# Mutating an antibody against a MoaD/ThiS family protein

The surface this antibody covers combines a helical face, its neighbouring loops and the edges of nearby strands, mixing exposed aromatic rings with serines and charged side chains. It belongs to our target, a MoaD/ThiS family protein from Nitrososphaerota. Every structure and binding effect here is inferred by computation, not observed in an experiment.

Target sequence: MITLKLLGSIKKYCGKESIIVHEKEIMISSIFSILYQNMSNSKHIDTENLLILINGVDLSISGNGKKIKSGDIVTIANLVHGG

Starting antibody Fv: VH: DVQLQESGPSLVKPSQTLSLTCSVTGDSVSRGFWSWIRKFPGNRLEYMGYVDGGGGTDYNPSLKSRISITRDTSKNQYYLDLNSVTTEDTATYYCANWLGTYWGQGTLVTVSA VL: DIVLTQSPATLSVTPGNSVSLSCRASQSVGGNLHWYQQKSHESPRLLIKYAAYPNSGIPSRFSGSGSGTDFTLSINSVETEDFGMYFCQQDYTEPETFGGGTKLEIK

Predicted complex (target, then binder):
């Protein structure tokens, strides 16, 4: 199983601290589909401004591609534009 | 403001390697996922593969033996190399980010003798 | 590979009328279905992501629906700038694939 840990505003919009995905493997794009399905107001997801960590490693620099496998812990938060 | 721009030859001979460059401004290729897509005559689109910010790749299995996608973070560019081309590789080649929100203008590459 | 079948292949419409474009997947893609517009001599433009969620800046006359295998792009009150090709794309499983397209043209 894959564990999605939701932080900050993502946790608030989904009303959950985590989501368990019962799959052996998913494409990263499925994270956004799952988030939209679990939100009361999907207009607040800016897919360009999400931080996604796979087992603590930033997905966008990991070198591990777009796949998430069973046993992975995925951390998801909005990147906050500091003011 | 993110911009992608393809560059490279417009004519390649059969059996040669097709090599293209995507220049990225407004974002860094050191993070994210950077894709190549091509459009054949007749409007058929094919997803070719990507390179991520860490240099990891994944390719369409139909191309796996012939394709290489790499990046150069100091130049903020990523590249397509397609080996052993045939006339069936004639297409318009696009670079795009993973989510498909930014695309280059496309470059037509013709493979002919 | 997941085959995306778009219908109709060509759709002729008078500006001001509404249309629906179909995309059918050969197996379930969940909600991982996206719609692109491509006008002559332009790059593809993302319209609708994840079946139903408009991309930033997309006019409200565009909407999407569906899940699993059957998806629809709707254009309410077609404008002259809307004519061109429309493609669906899935990224549920590798390789990512595109539909064959629907050409929207003036009647």
């Amino acid at each position: 199983m894959i564990t999605l840990k939701l932080l900050g505003s993502i946790k608030k919009y989904c009303g959950k601290e985590s989501i368990i995905v019962h799959e052996k493997e998913i494409m990263i794009s499925s994270i956004f589909s799952i988030l939209y399905q679990n939100m009361s107001n999907s207009k607040h997801i800016d897919t360009e401004n999400l931080l996604i960590l796979i087992n603590g490693v930033d997905l966008s620099i990991s070198g591990n591609g777009k796949k998430i496998k069973s046993g992975d812990i995925v951390t998801i938060a909005n990147l906050v534009h500091g003011g | 403001d993110v911009q992608l721009q393809e560059s490279g030859p417009s004519l390649v001979k059969p059996s040669q390697t097709l090599s293209l460059t995507c220049s990225v401004t407004g974002d860094s290729v050191s993070r994210g996922f950077w894709s190549w897509i091509r459009k054949f005559p007749g409007n058929r689109l094919e997803y070719m593969g990507y390179v991520d910010g860490g240099g990891g790749t994944d390719y369409n299995p139909s191309l796996k033996s012939r394709i290489s996608i790499t990046r150069d973070t100091s130049k903020n560019q990523y590249y397509l190399d397609l080996n052993s081309v045939t006339t069936e590789d004639t297409a318009t080649y696009y670079c795009a980010n993973w989510l498909g929100t930014y695309w280059g203008q496309g470059t037509l590459v013709t493979v002919s003798a | 590979d997941i085959v995306l079948t778009q219908s109709p292949a060509t759709l002729s419409v008078t500006p001001g009328n509404s249309v629906s474009l179909s995309c059918r997947a050969s197996q379930s893609v969940g909600g991982n279905l996206h719609w692109y517009q491509q006008k002559s001599h332009e790059s593809p433009r993302l319209l609708i992501k994840y079946a139903a969620y408009p991309n930033s800046g997309i006019p409200s006359r565009f909407s999407g629906s569906g899940s699993g295998t059957d998806f629809t792009l709707s254009i309410n009150s077609v404008e002259t700038e809307d004519f061109g090709m429309y493609f669906c794309q899935q990224d549920y499983t590798e390789p990512e694939t595109f539909g064959g397209g629907t050409k929207l043209e003036i009647k």

Positions are numbered sequentially along each chain. At the start, the light chain lies across the target's S29, F32, S33 and Y36, while the heavy chain reaches E48 and the loop from D58 to K66.

## Step 1: light D to N at position 91

Can this variant out-bind the starting design?

Result: No, it is predicted to fall short.

In CDR-L3, both side chains hydrogen-bond to and rest against target S29. Asparagine adds a backbone hydrogen bond there, while heavy D52 loses its bond to target G65. Aspartate's charge may make it the better partner for the serine hydroxyl.

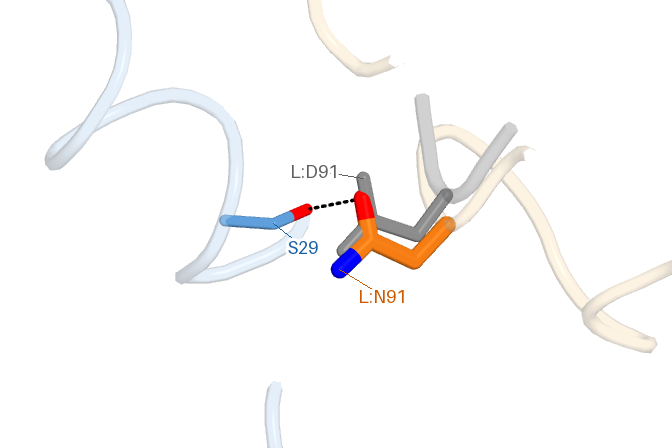
Light D91N beside target S29, with the old side chain gray, the new one orange and target residues blue. Dashes in these pictures mark polar contacts in a single prediction; the discussion ignores those that don't recur across predictions.

## Step 2: heavy T to R at position 101

Does this mutation improve recognition of the target?

Result: Yes, predicted recognition improves.

The CDR-H3 threonine hydrogen-bonds to target E48. Arginine lies against E48, forms a salt bridge with it and hydrogen-bonds to target T47, although light N32 loses its bond to target S29. A long, positive side chain plausibly suits this acidic loop. R101 is carried forward.

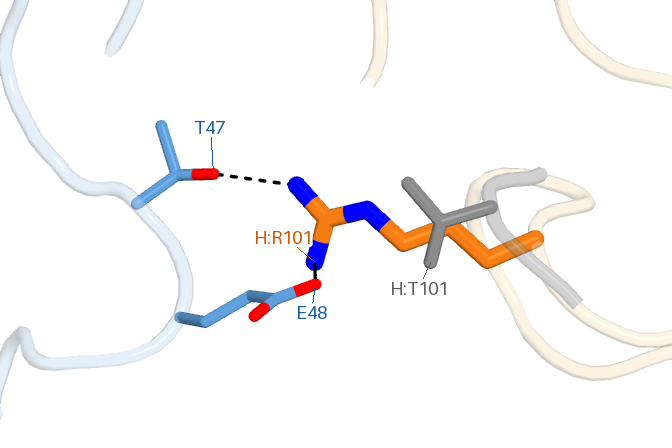
Heavy T101R with target T47 and E48.

## Step 3: heavy L to Q at position 99, light G to S at 30, light P to L at 95

Is this combination favourable or unfavourable for binding?

Result: Favourable, according to the prediction.

Heavy L99, in CDR-H3, makes no lasting contact. Glutamine nestles against target F32, T47 and E48, hydrogen-bonding to T47's side chain and backbone. Nearby, heavy N97 gains a bond to E48, while light N32 and D91 gain bonds to target S29.

Neither mutated light position steadily touches the target, before or after. Q99 is the tempting explanation, but this step cannot apportion credit. All three mutations are kept.

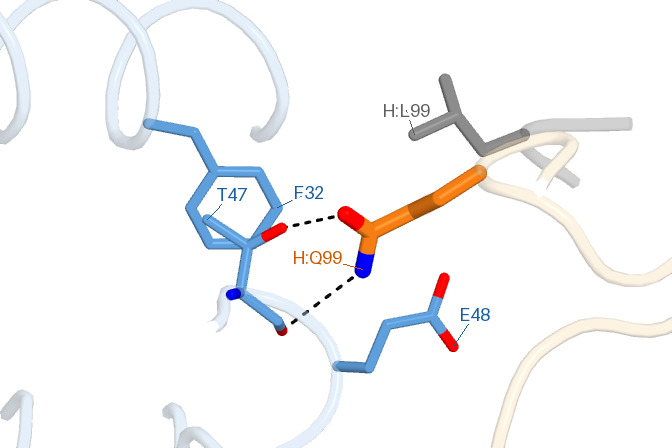
Heavy L99Q with target F32, T47 and E48.

## Step 4: light N to Q at position 55

Does this mutation give better affinity than the best design so far?

Result: Yes, better computed affinity.

Neither residue at this CDR-L2 position makes steady contact. New hydrogen bonds appear elsewhere: light K49 to target T47, light Y50 to the backbone of target S29, and heavy G54 to target S60, backbone to backbone. The effect is presumably indirect. Q55 joins the best design so far.

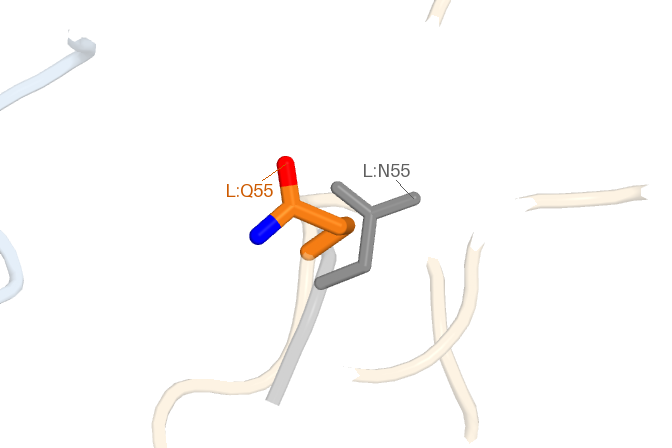
Light N55Q, with no target residue close enough to draw.

## Step 5: heavy Q to N at position 99

Does this variant gain or lose affinity?

Result: It loses a great deal of predicted affinity.

Asparagine hydrogen-bonds to target T47 and E48, but gives up glutamine's packing against both and against F32, along with the bond to T47's backbone. Light K49 also lets go of T47. Since the amide is retained, glutamine's extra reach probably matters.

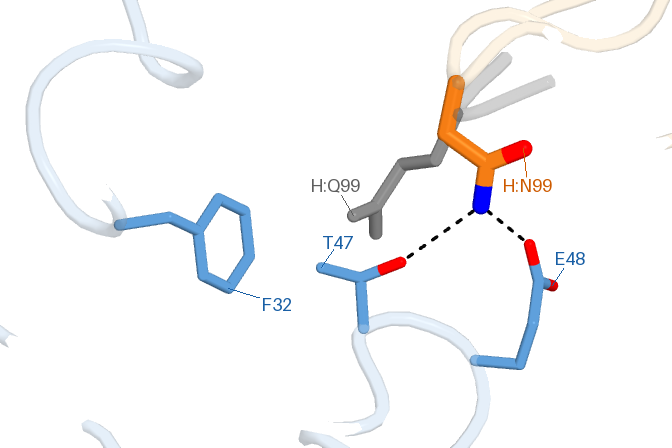
Heavy Q99N with target F32, T47 and E48.

## Step 6: light G to T at position 31

Can this variant out-bind the best design so far?

Result: No, it falls short in the model.

The CDR-L1 glycine only grazes target S33, whereas threonine hydrogen-bonds to it. Meanwhile, a backbone bond to target S60 shifts from heavy G54 to heavy G32. These contacts don't readily explain the loss.

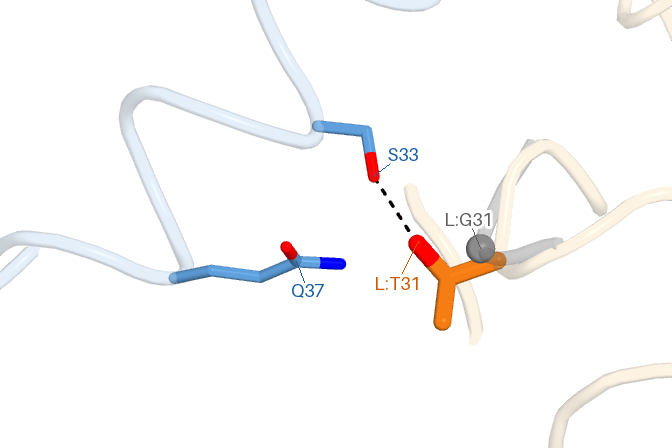
Light G31T with target S33 and Q37.

## Step 7: heavy G to D at position 53

Does this mutation improve recognition?

Result: No, predicted recognition worsens.

This CDR-H2 glycine bonds backbone to backbone with target S60. Aspartate instead presses against S60 and I61, and neighbouring heavy D52 and G54 lose their S60 contacts. Glycine's small size and flexibility may allow the close backbone approach.

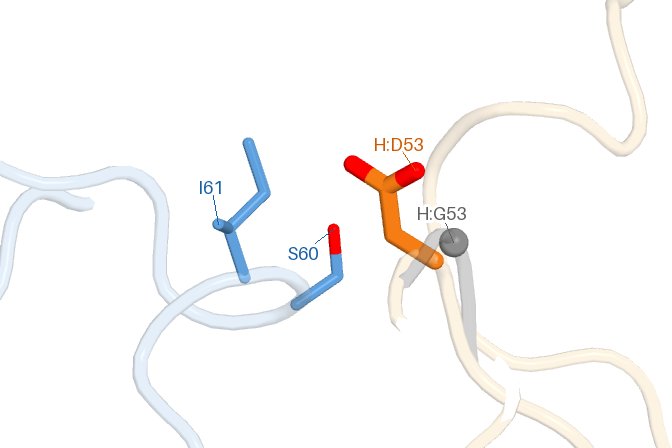
Heavy G53D with target S60 and I61.

## Step 8: heavy R to L at position 31

Is this mutation favourable or unfavourable for binding?

Result: Neither; it looks neutral in the prediction.

In CDR-H1, arginine's salt bridge with target D58 gives way to leucine packing against D58 and I61. The nonpolar contact may offset the lost charge pair. With no gain, R31 stays.

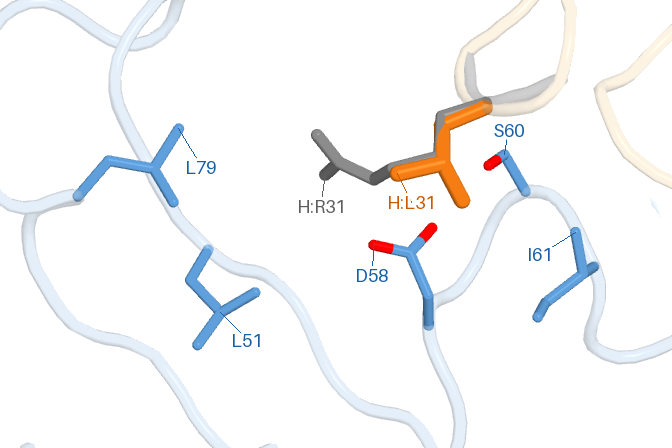
Heavy R31L with target L51, D58, S60, I61 and L79.

## Step 9: heavy G to Q at position 32, heavy G to V at 54, light G to Y at 31

Does this combination give better affinity than the best design so far?

Result: No, computed affinity is about equal.

Both heavy glycines give up backbone hydrogen bonds to target S60, and heavy R31 loses its salt bridge. Heavy Q32 merely brushes target E48 and S60, but heavy V54 settles against target I61, and light Y31 against target Q37. Gains and losses may cancel, though individual effects are unknown. None is kept.

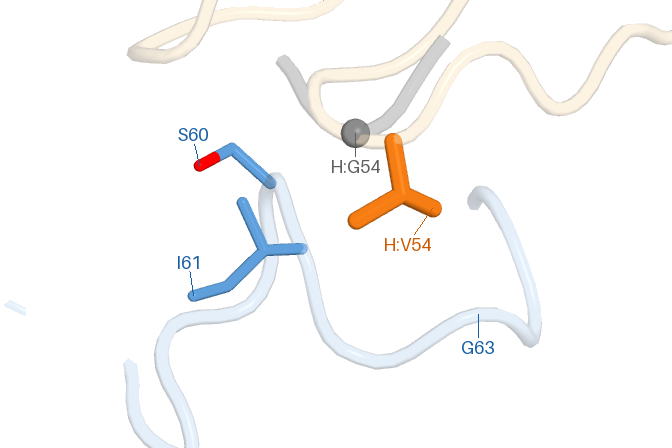
Heavy G54V with target S60, I61 and G63.

## Step 10: light G to N at position 31

Does this variant gain or lose affinity?

Result: It is predicted to lose affinity.

Glycine skims target S33, and asparagine only skims S33 and Q37. Heavy-chain contacts around target S60 also rearrange. As with threonine, a small polar side chain doesn't pay off here, for reasons the contacts leave unclear.

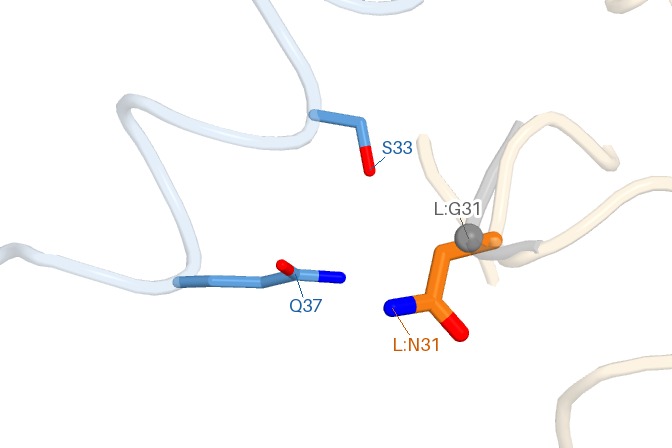
Light G31N with target S33 and Q37.

## Step 11: light G to A at position 31

Can this variant out-bind the best design so far?

Result: No, the prediction is a tie.

Alanine extends glycine's glancing contact with target S33 to Q37, and nothing else changes. There seems to be room for a methyl group but no reward for it, so glycine remains.

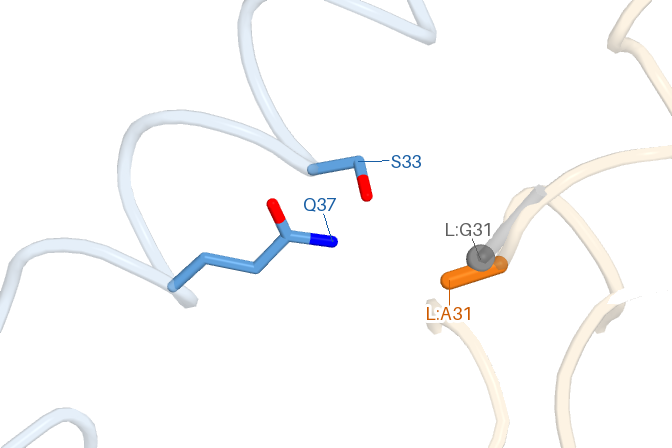
Light G31A with target S33 and Q37.

## Step 12: light T to R at position 93

Does this mutation improve recognition?

Result: No, predicted recognition worsens sharply.

The CDR-L3 threonine hardly meets target M27. Arginine reaches out to form a salt bridge with target E23 and a hydrogen bond to E25's backbone. However, light N32 loses its bond to target S30, and contacts around target S60 shift. Reaching this outlying site may disturb the main interface.

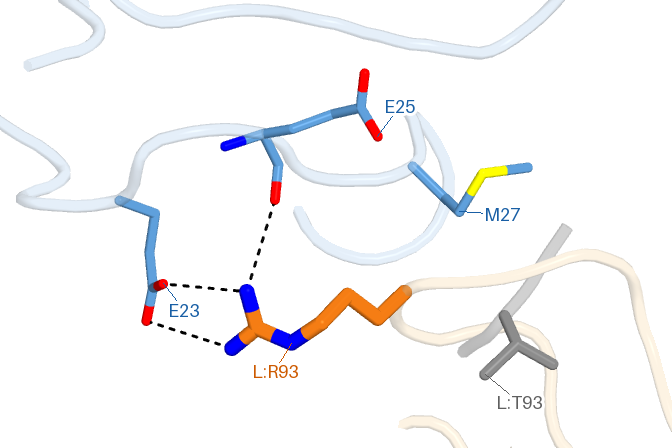
Light T93R with target E23, E25 and M27.

## Step 13: light D to N at position 91

On the updated design, is this mutation favourable or unfavourable?

Result: Unfavourable, the model predicts.

Asparagine still rests against target S29, but now trades the side-chain hydrogen bond for one through its backbone. Light K49 also loses its bond to target T47. Similar outcomes in two backgrounds strengthen the case for aspartate.

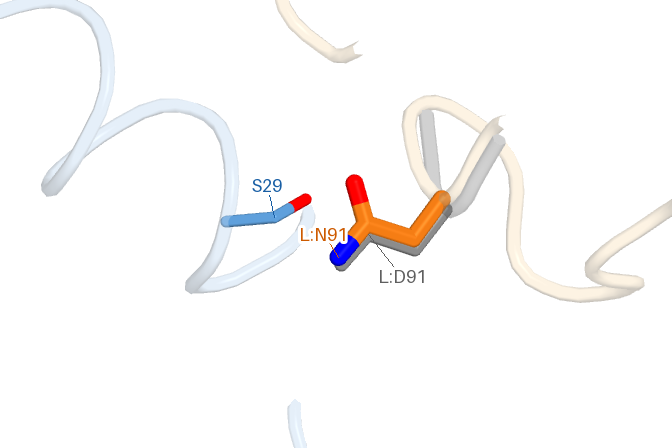
Light D91N with target S29.

## Step 14: heavy G to F at position 32, heavy G to I at 53, light Y to W at 53

Does this combination give better affinity than the best design so far?

Result: No, far poorer predicted affinity.

Heavy F32 keeps a backbone bond to target S60 and adds packing on L59 and S60. Heavy I53 exchanges glycine's S60 bond for contact with target I61. Light W53 retains tyrosine's contacts with target Y36 and S42 and extends to I45 and T47.

Meanwhile, heavy R31 loses its salt bridge, and heavy F33 and D52 slip off S60. Crowding is plausible, but no single mutation can be blamed.

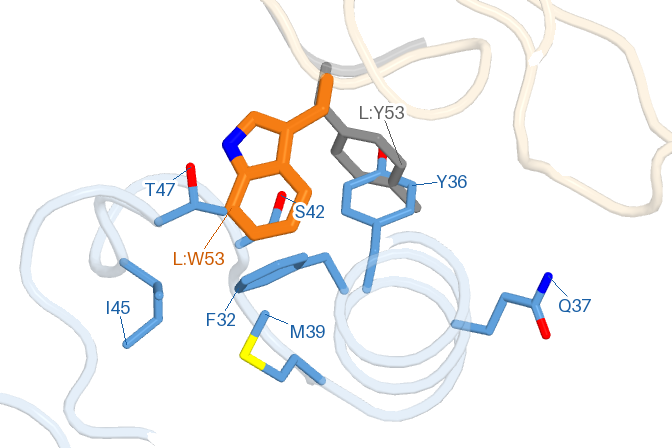
Light Y53W with target residues including Y36, S42, I45 and T47.

## Step 15: heavy D to S at position 52, light D to Y at 91, light E to W at 94

Does this variant gain or lose affinity?

Result: It is predicted to lose heavily, and its binding position is uncertain.

Beforehand, heavy D52 rests on target S60, light D91 hydrogen-bonds to target S29, and light E94 lies against target M27 while forming a salt bridge with K67. The new contacts cannot be reliably described. Removing three acids while adding two large rings may upset both charge and fit.

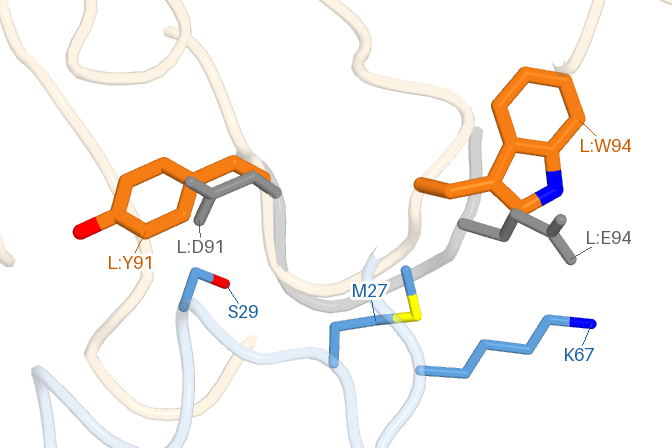
Light D91Y and E94W, laid onto the earlier design's pose, with target M27, S29 and K67.

## Step 16: light Y to F at position 53

Can this variant out-bind the best design so far?

Result: No, it ties in the model.

Both CDR-L2 rings lie against target Y36 and S42, suggesting that the hydroxyl contributes little. Tyrosine stays.

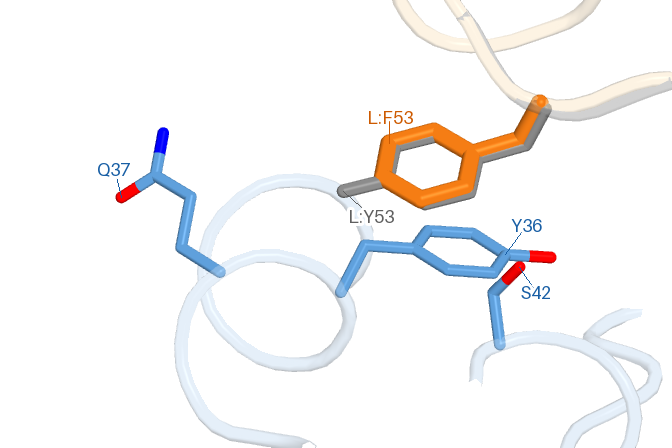
Light Y53F with target Y36, Q37 and S42.

## Step 17: light Y to R at position 50

Does this mutation improve recognition?

Result: No, predicted recognition becomes much worse.

This CDR-L2 tyrosine covers target S29, F32, S33 and Y36 and hydrogen-bonds to S29's backbone. Arginine retains contact with F32 and Y36 and hydrogen-bonds to Y36, but abandons both serines. Light D91 also stops packing against S29. A flexible, charged side chain probably cannot replace a broad ring on this helix.

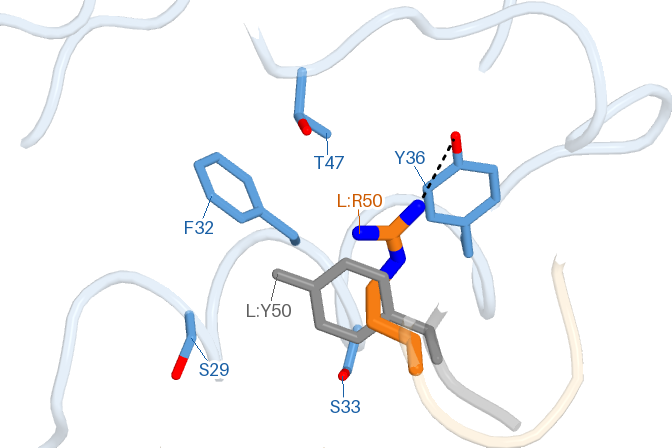
Light Y50R with target S29, F32, S33, Y36 and T47.

## What this target wants

The overall best is the step 4 design, carrying heavy L99Q and T101R plus light G30S, N55Q and P95L. It is predicted to bind far better than the start, with a confidently modelled interface.

Final sequence: VH: DVQLQESGPSLVKPSQTLSLTCSVTGDSVSRGFWSWIRKFPGNRLEYMGYVDGGGGTDYNPSLKSRISITRDTSKNQYYLDLNSVTTEDTATYYCANWQGRYWGQGTLVTVSA VL: DIVLTQSPATLSVTPGNSVSLSCRASQSVSGNLHWYQQKSHESPRLLIKYAAYPQSGIPSRFSGSGSGTDFTLSINSVETEDFGMYFCQQDYTELETFGGGTKLEIK

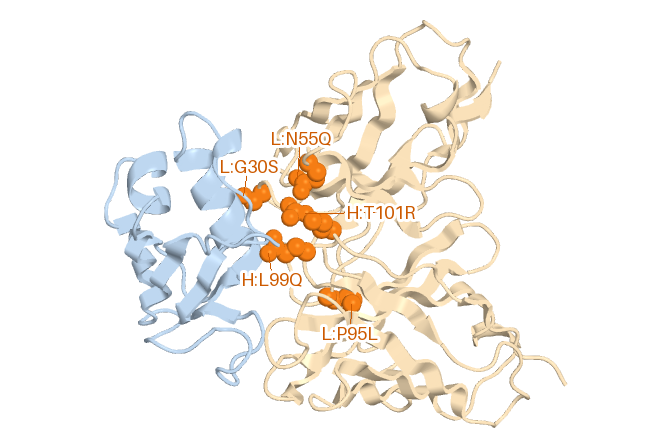
The final complex, with the target pale blue, the binder pale orange and side chains that differ from the start as orange spheres.

On the target's helical face, the predictions favour aromatic cover from light Y50 and either tyrosine or phenylalanine at light 53, with light D91 bonding to target S29. Heavy W98 also covers target F32, though it is never varied.

At the target's acidic loop, they favour long polar side chains: heavy Q99 reaching T47, and heavy R101, which in the final model lies against E48 and forms a salt bridge with D46. Target K66 and K67 pair with light E96 and E94, although neither acid is tested alone. Beside target S60, glycine is favoured at heavy 53, while heavy 31 accepts arginine or leucine. Light Q55 appears to help from outside the interface.

The predictions argue against shortening heavy 99, neutralising light 91, putting arginine at light 50 or 93, or placing threonine or asparagine at light 31. Several variants gain a hydrogen bond or salt bridge yet fare worse, so judge each new contact alongside what the rest of the interface gives up.